Substitutions in a nanobody against HypA

The nanobody covered a helix and the neighbouring C-terminal strand of HypA, a bacterial hydrogenase maturation factor. Every structure and every effect on binding described here was computed, not measured.

Target sequence: MHEYSLMEDVVGAILDSLKREGVTQQGAVKEVKLKVGALDIHSSESFAQAFTSLTQGTLLEGARLDLEIVPARITCAKCGYSGDIGVGEADGHQAEPVVECPQCGEPCVVTGGRGIHPIDIIIED

Starting nanobody: QVQLQESGGGLVQPGGSLRLSCAASGTIFVFDYMGWYRQAPGKERELVASIIWQIIKIYAESVEGRFTISRDNVKNTLYLQMNSLKPEDTAMYYCRDDETGSWGQGTQVTVSS

Computed backbone of the complex, before any changes:
Amino acid sequence: MHEYSLMEDVVGAILDSLKREGVTQQGAVKEVKLKVGALDIHSSESFAQAFTSLTQGTLLEGARLDLEIVPARITCAKCGYSGDIGVGEADGHQAEPVVECPQCGEPCVVTGGRGIHPIDIIIED
Amino acid sequence: QVQLQESGGGLVQPGGSLRLSCAASGTIFVFDYMGWYRQAPGKERELVASIIWQIIKIYAESVEGRFTISRDNVKNTLYLQMNSLKPEDTAMYYCRDDETGSWGQGTQVTVSS
């Protein structure tokens, strides 16, 4: 997982967007709402800490990060189990990760849980 | 040379909803930098929401959680879904293409009982 590299790209895109919109006042950004796929990161805590580190000295310093994890899913063809796969529960480096069904042990293909969804930025009026 | 036409404004009671539309014409490219602005009487025009590359959405704190900006690339139309409307949302609403600096003519939103 490349949490810091991913967060660098996210922070850069946000800062570029703020500059384009003419937002220049320190403290104007109140909150960043970010949804990230569970397969794209290894640790939600490390990902959030990267935000704090990478935003120091920027317009985003002090902004609250509202991080939501978009889970991946499995559906077991053998026993019918269906459930979410969270951060660190599957190898996100694989294009089609496989995990054992927690109910019957059957290998199940993990689906979903990838991508950066739209990023909401809240600025002070 | 982008031409923008807003619609969907009107008179609505507090707590109500409206959906504003901004039809864009005059270019064949997707408009990647668009926003909604509003101006109440006696006030400066202010940013309500903007969308950049379909991915980055910027909202004013006063509308957070109530308004959603979106874009339909097939219809070449920008939307503002406004829920839980308040009297302080009363204003003329303008669509803007930030790349060209073009403004629409505006659509009035009035929230009163």

Residues were numbered sequentially along each chain, not by an antibody scheme. In the starting design, the first reference, CDR2 paired backbone to backbone with target Ile119, Ile121 and Ile123, while binder side chains reached the helix at Ala13, Ser17, Arg20 and Glu21.

1. I56T/K57F replaced binder Ile56, which lay against target Ala13, Ser17, Ile119 and Ile121, and binder Lys57, whose backbone paired with the target strand. The mutant was predicted to bind far less avidly than the reference. No reliable complex emerged. Polar threonine may have suited the largely hydrophobic patch poorly, although neither substitution was tested alone.

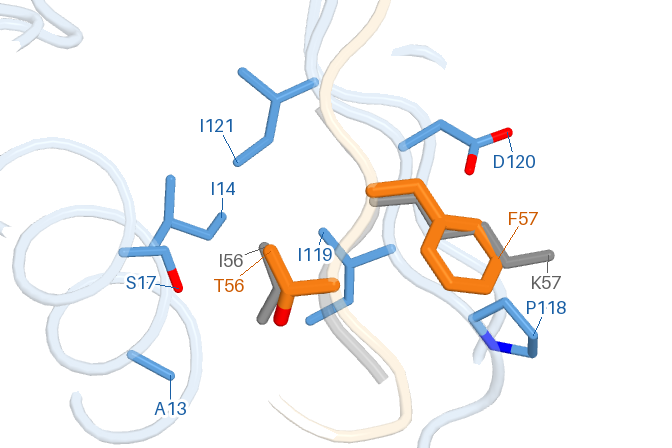
I56T/K57F, with old side chains in gray, new ones in orange and target residues, including Ala13, Ser17 and Ile121, in blue. Throughout, dashed lines are the polar contacts of just the one model drawn; the text goes by what most predictions agree on, which may be fewer bonds.

2. S50Y/I55Y changed binder Ser50, hydrogen-bonded to target Glu21, and Ile55, backbone-paired with target Ile119. Predicted binding stayed about the same, and the reference was retained. Tyr50 rested against target Glu21, while Tyr55 kept the backbone bond and reached target His117. Binder Tyr37 and Leu47 also engaged Glu21, but binder Ile56 and Ile58 lost some packing, so gains and losses perhaps cancelled.

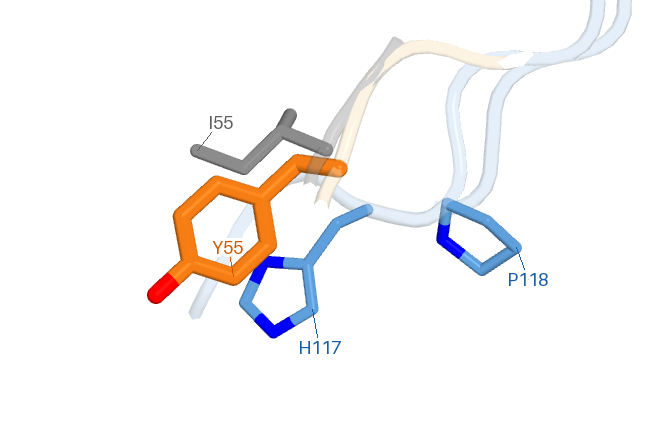
I55Y beside target His117 and Pro118.

3. Y59N/D98E altered binder Tyr59, which covered target Asp120 and Ile122 while pairing with the strand, and Asp98, near the like charge of target Glu21. The pair was expected to weaken the complex greatly. The binder could not be placed with confidence. Asparagine probably could not replace the ring's broad surface, and glutamate preserved the negative charge.

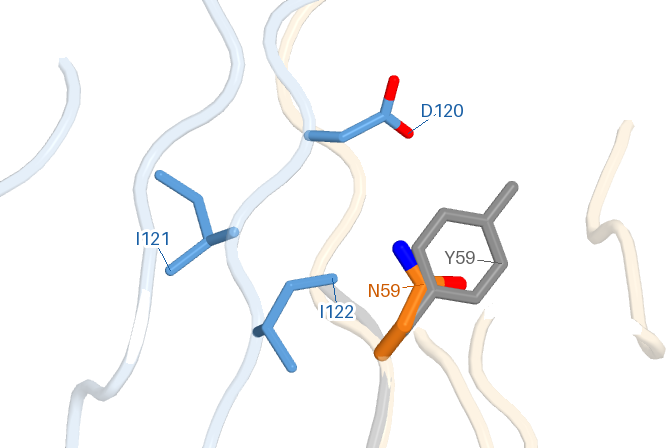
Y59N with target Asp120, Ile121 and Ile122.

4. S50R/I55V replaced the serine bonded to target Glu21 and the isoleucine paired with target Ile119. The computed affinity trailed that of the reference by a wide margin. No dependable contacts were available to explain this. Arginine might complement Glu21 in charge, but its long, charged side chain may have been hard to bury there.

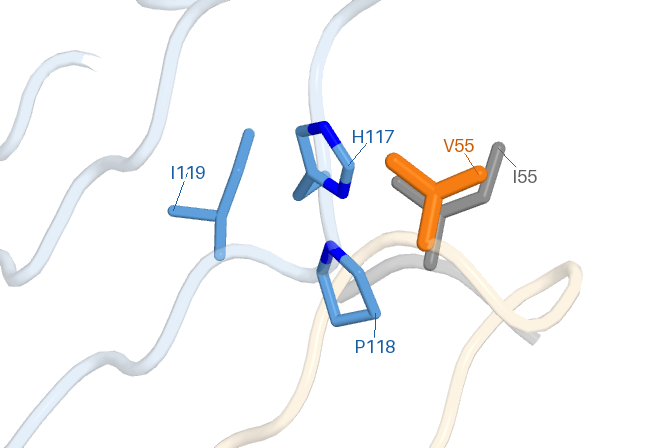
I55V with target His117, Pro118 and Ile119.

5. I58V/D98I shortened binder Ile58, seated against target Glu21, Ile121 and Ile123, and removed the binder acid near Glu21. The prediction was much weaker binding. The arrangement of the complex became uncertain. Lost packing between helix and strand plausibly outweighed any relief of charge repulsion.

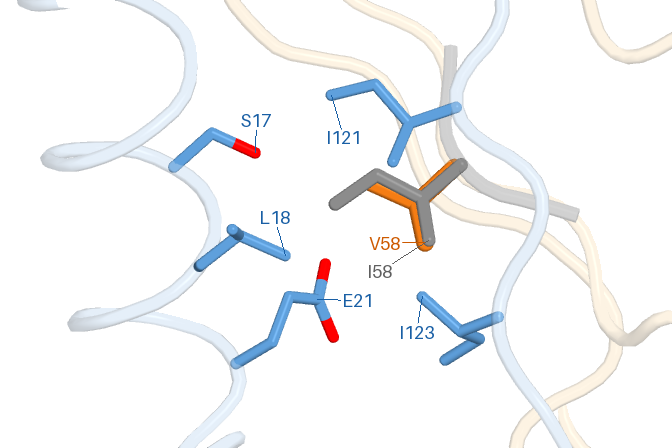
I58V among target Leu18, Glu21, Ile121 and Ile123.

6. I52V/Y59R changed binder Ile52, which touched target Ser17 and Glu21, and the tyrosine over target Asp120 and Ile122. This candidate was modelled to bind far less avidly than the reference. It found no convincing position on the target. A possible attraction between arginine and Asp120 apparently did not make up for the missing ring.

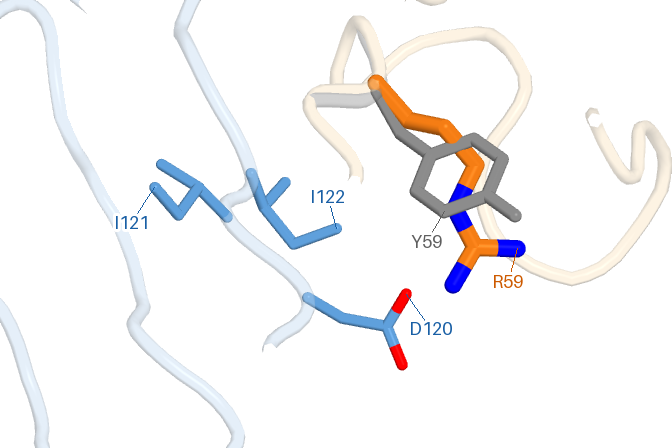
Y59R beside target Asp120, Ile121 and Ile122.

7. I58K/D98Y put lysine where binder Ile58 had met target Glu21, Ile121 and Ile123, and tyrosine in place of the acid near Glu21. Relative to the reference, predicted binding deteriorated sharply. The modelled interface was unreliable, but burying a charge against the target isoleucines was a likely cost.

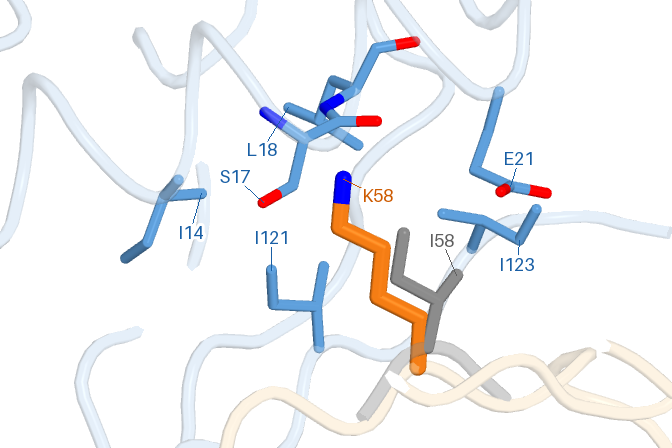
I58K, overlaid on the reference pose, with target Leu18, Glu21, Ile121 and Ile123.

8. V30S/Y33E altered CDR1, where Val30 had no steady target contact and Tyr33 leaned on target Arg20. The substitutions were expected to strengthen the complex, and this candidate became the reference. Glu33 kept the packing on Arg20 and added a salt bridge to it, despite lying near target Glu21. Ser30 made no lasting contact, so the salt bridge was the likelier explanation, though it was not isolated.

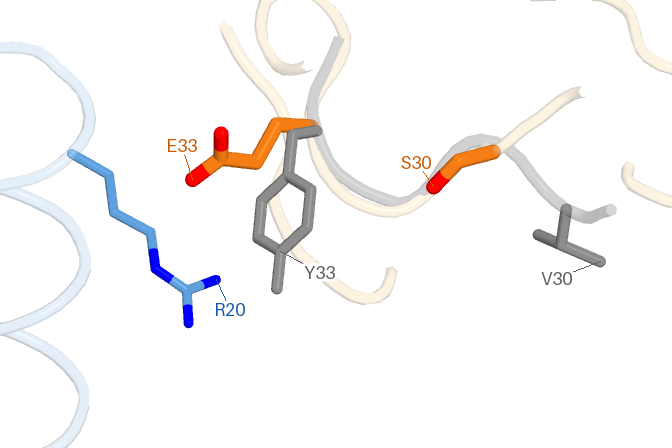
V30S/Y33E with target Arg20.

9. I56L/I58V reshaped two binder isoleucines, the first against target Ala13, Ser17, Ile119 and Ile121, the second against target Glu21, Ile121 and Ile123. Predicted affinity fell far below that of the new reference. No trustworthy structure resulted. Both replacements were hydrophobic, which suggested that size or shape mattered at one or both positions.

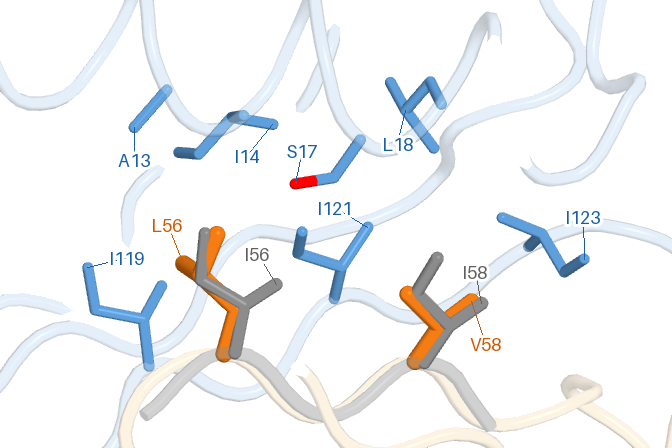
I56L/I58V among target Ala13, Ser17, Ile119, Ile121 and Ile123.

10. I52W/I58T enlarged binder Ile52, then touching target Ser17, and put a small polar residue at Ile58, against target Glu21, Ile121 and Ile123. The expectation was greatly weakened binding. With the binder's placement unresolved, crowding by tryptophan and lost hydrophobic packing at position 58 both remained possible causes.

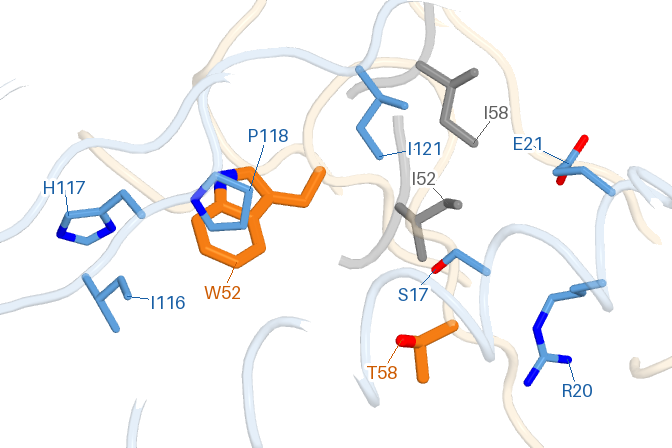
I52W/I58T with target Ser17, Arg20, Glu21 and Ile121.

11. Y59K alone replaced the binder ring lying across target Asp120 and Ile122. The mutant was predicted to bind much less avidly than the reference. It gave no well-defined complex. This single substitution isolated position 59: because lysine can make the same backbone bonds, the tyrosine side chain itself appeared to be important.

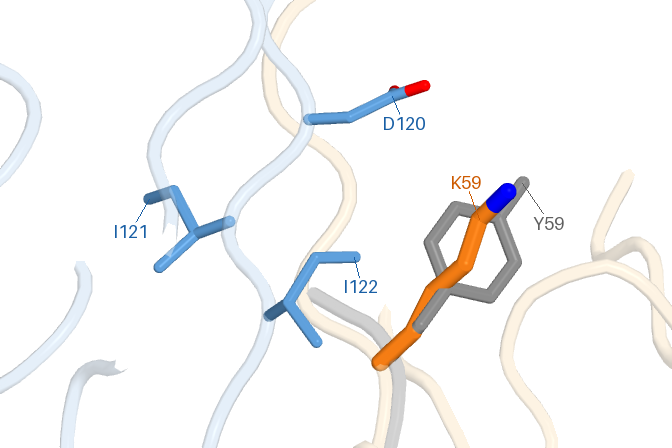
Y59K with target Asp120, Ile121 and Ile122.

12. I58E/Y59E placed acids at binder Ile58, which contacted target Glu21, Ile121 and Ile123, and Tyr59, which contacted target Asp120 and Ile122. Computed binding deteriorated severely. No credible pose remained. The pair probably sacrificed packing while bringing negative charge toward the target's own acids.

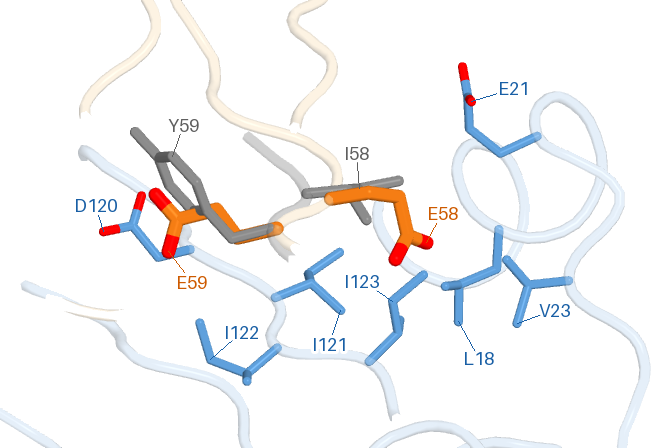
I58E/Y59E, overlaid on the reference pose, with target Glu21, Asp120, Ile122 and Ile123.

13. W53D replaced binder Trp53, which rested on target Arg20 in the reference. The substitution was expected to strengthen the complex and was carried forward. Asp53 formed a salt bridge with Arg20. As the only change, it earned the credit, and suggested that this arginine was better met by an opposite charge than by a bulky ring.

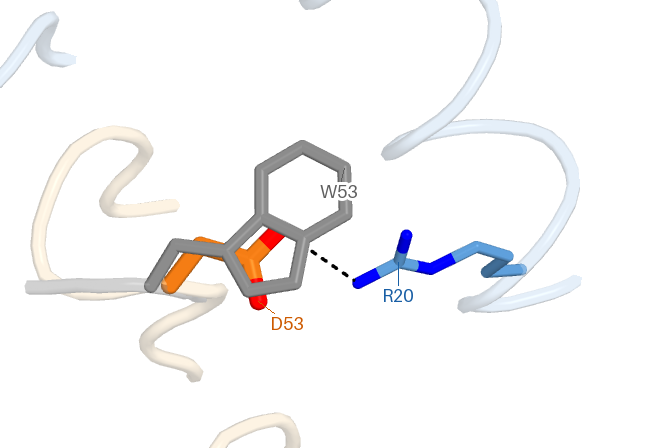
W53D beside target Arg20.

14. K57N/D98L changed binder Lys57, which touched target Pro118 and paired with Ile119 and Ile121, and binder Asp98, still near target Glu21. The predicted affinity exceeded that of the reference, and both substitutions were kept. Asn57 lost the proline contact but preserved the backbone pairing and hydrogen-bonded to target Asp120. Leu98 settled against Glu21, and binder Ile58 gained contact with target Ser17. The new hydrogen bond, the exchange of repulsion for packing, or both could have helped.

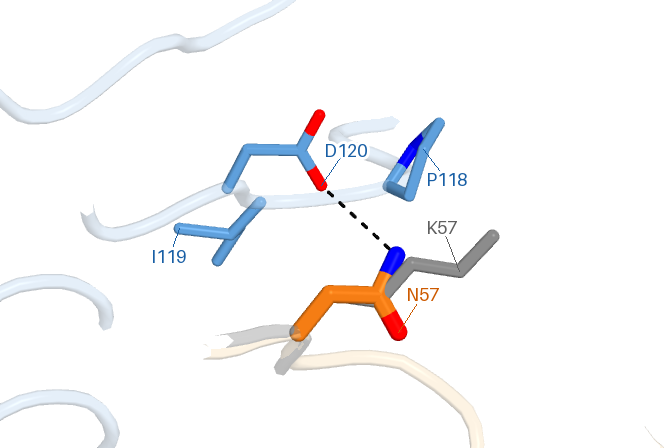
K57N with target Pro118, Ile119 and Asp120.

15. E33D/I56L shortened the binder glutamate bridged to target Arg20 and rearranged the isoleucine against target Ala13, Ser17, Ile119 and Ile121. The mutant was modelled to bind about as well as the reference, which stayed in place. Asp33 kept the salt bridge without the packing, and Leu56 traded target Ile121 for Ile14. Binder Asn57 gained packing on target Asp120, while binder Asp53 neared the like charge of target Asp16. Leucine's apparent acceptability pointed to I58V as the main problem in candidate 9.

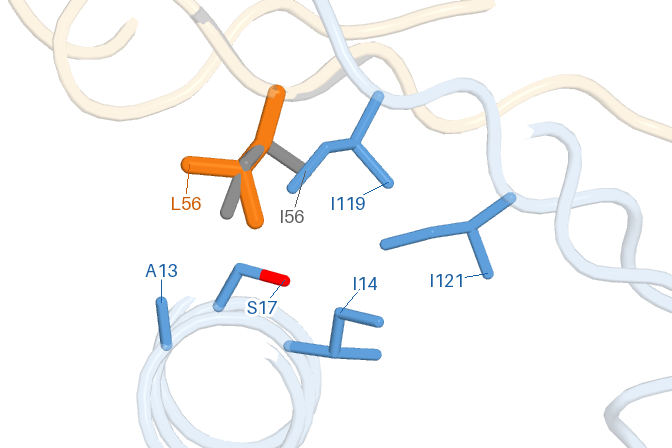
I56L among target Ala13, Ile14, Ser17, Ile119 and Ile121.

16. I55Y/N57E altered binder Ile55, backbone-paired with target Ile119, and Asn57, which paired with the strand and bonded to target Asp120. Predicted binding deteriorated greatly. The new contacts could not be established. Since I55Y had been tolerated in candidate 2, repulsion between Glu57 and Asp120 was the more plausible cause.

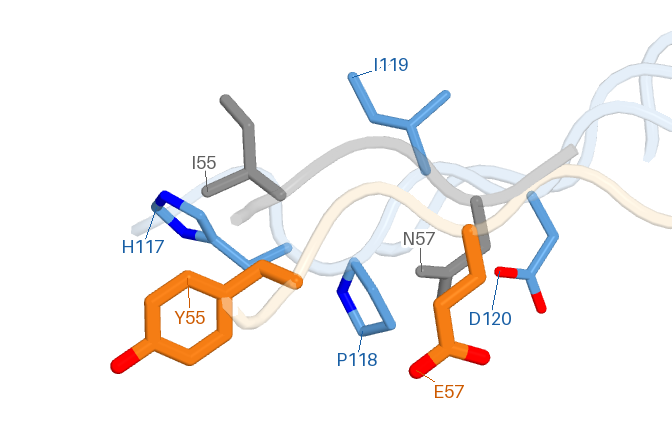
I55Y/N57E, overlaid on the reference pose, with target His117, Pro118, Ile119 and Asp120.

17. E33N/I52V neutralized the binder glutamate paired with target Arg20 and trimmed the isoleucine on target Ser17. The prediction was essentially unchanged binding, so the reference stood. Asn33 lay against Arg20 and hydrogen-bonded to it, and Val52 touched both Ser17 and Arg20. Binder Glu99 formed its own salt bridge with Arg20, perhaps compensating for the one lost. Valine's tolerance here also implicated Y59R in candidate 6.

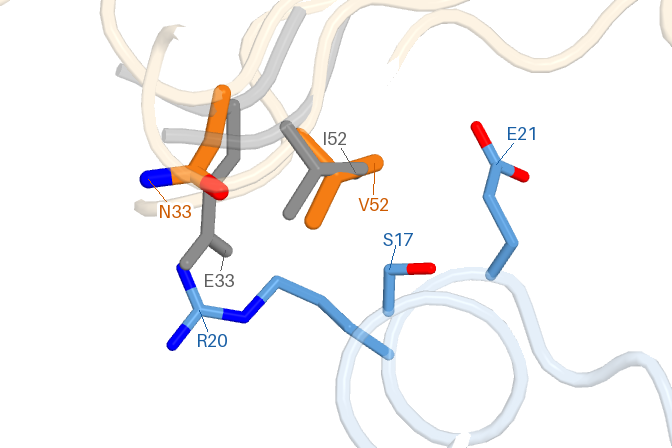
E33N/I52V with target Ser17, Arg20 and Glu21.

The best design was candidate 14, which carried V30S/Y33E/W53D/K57N/D98L. It had a confidently modelled interface and was predicted to bind far better than the starting nanobody.

Final nanobody: QVQLQESGGGLVQPGGSLRLSCAASGTIFSFDEMGWYRQAPGKERELVASIIDQIINIYAESVEGRFTISRDNVKNTLYLQMNSLKPEDTAMYYCRDLETGSWGQGTQVTVSS

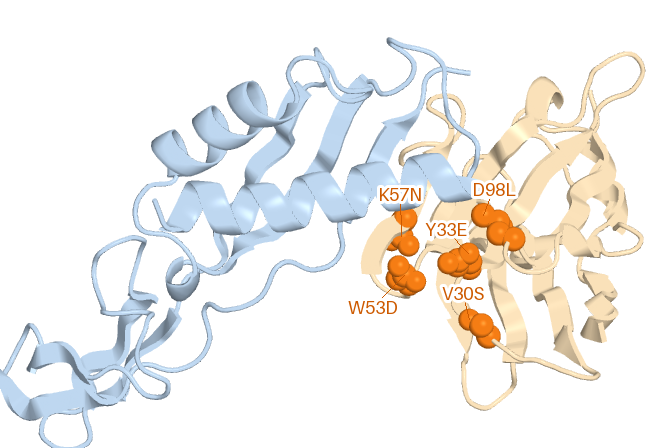
The final complex, with the target in pale blue, the binder in pale orange and side chains that differ from the start as orange spheres.

The predictions favored a binder that paired with the target strand through the backbone at positions 55, 57, 59 and 61. Its key side chains appeared to be Ile58, between helix and strand, and Tyr59, across target Asp120 and Ile122. Every candidate that altered either fared far worse, although only position 59 was tested alone. Binder position 56 accepted isoleucine or leucine, and position 52 isoleucine or valine.

Around this core, the predictions favored acidic partners for target Arg20, as at binder positions 33 and 53, though only Glu33 showed that salt bridge in the final model. Target acids were suited by neutral neighbours: binder Asn57 for Asp120, and binder Tyr37, Ser50 and Leu98 for Glu21. The changes to avoid were smaller or charged residues at 58, loss of the ring at 59 and probably an acid at 57. Arginine at 50, tryptophan at 52, valine at 55, threonine at 56 and phenylalanine at 57 remained suspect, having appeared only in pairs predicted to bind poorly.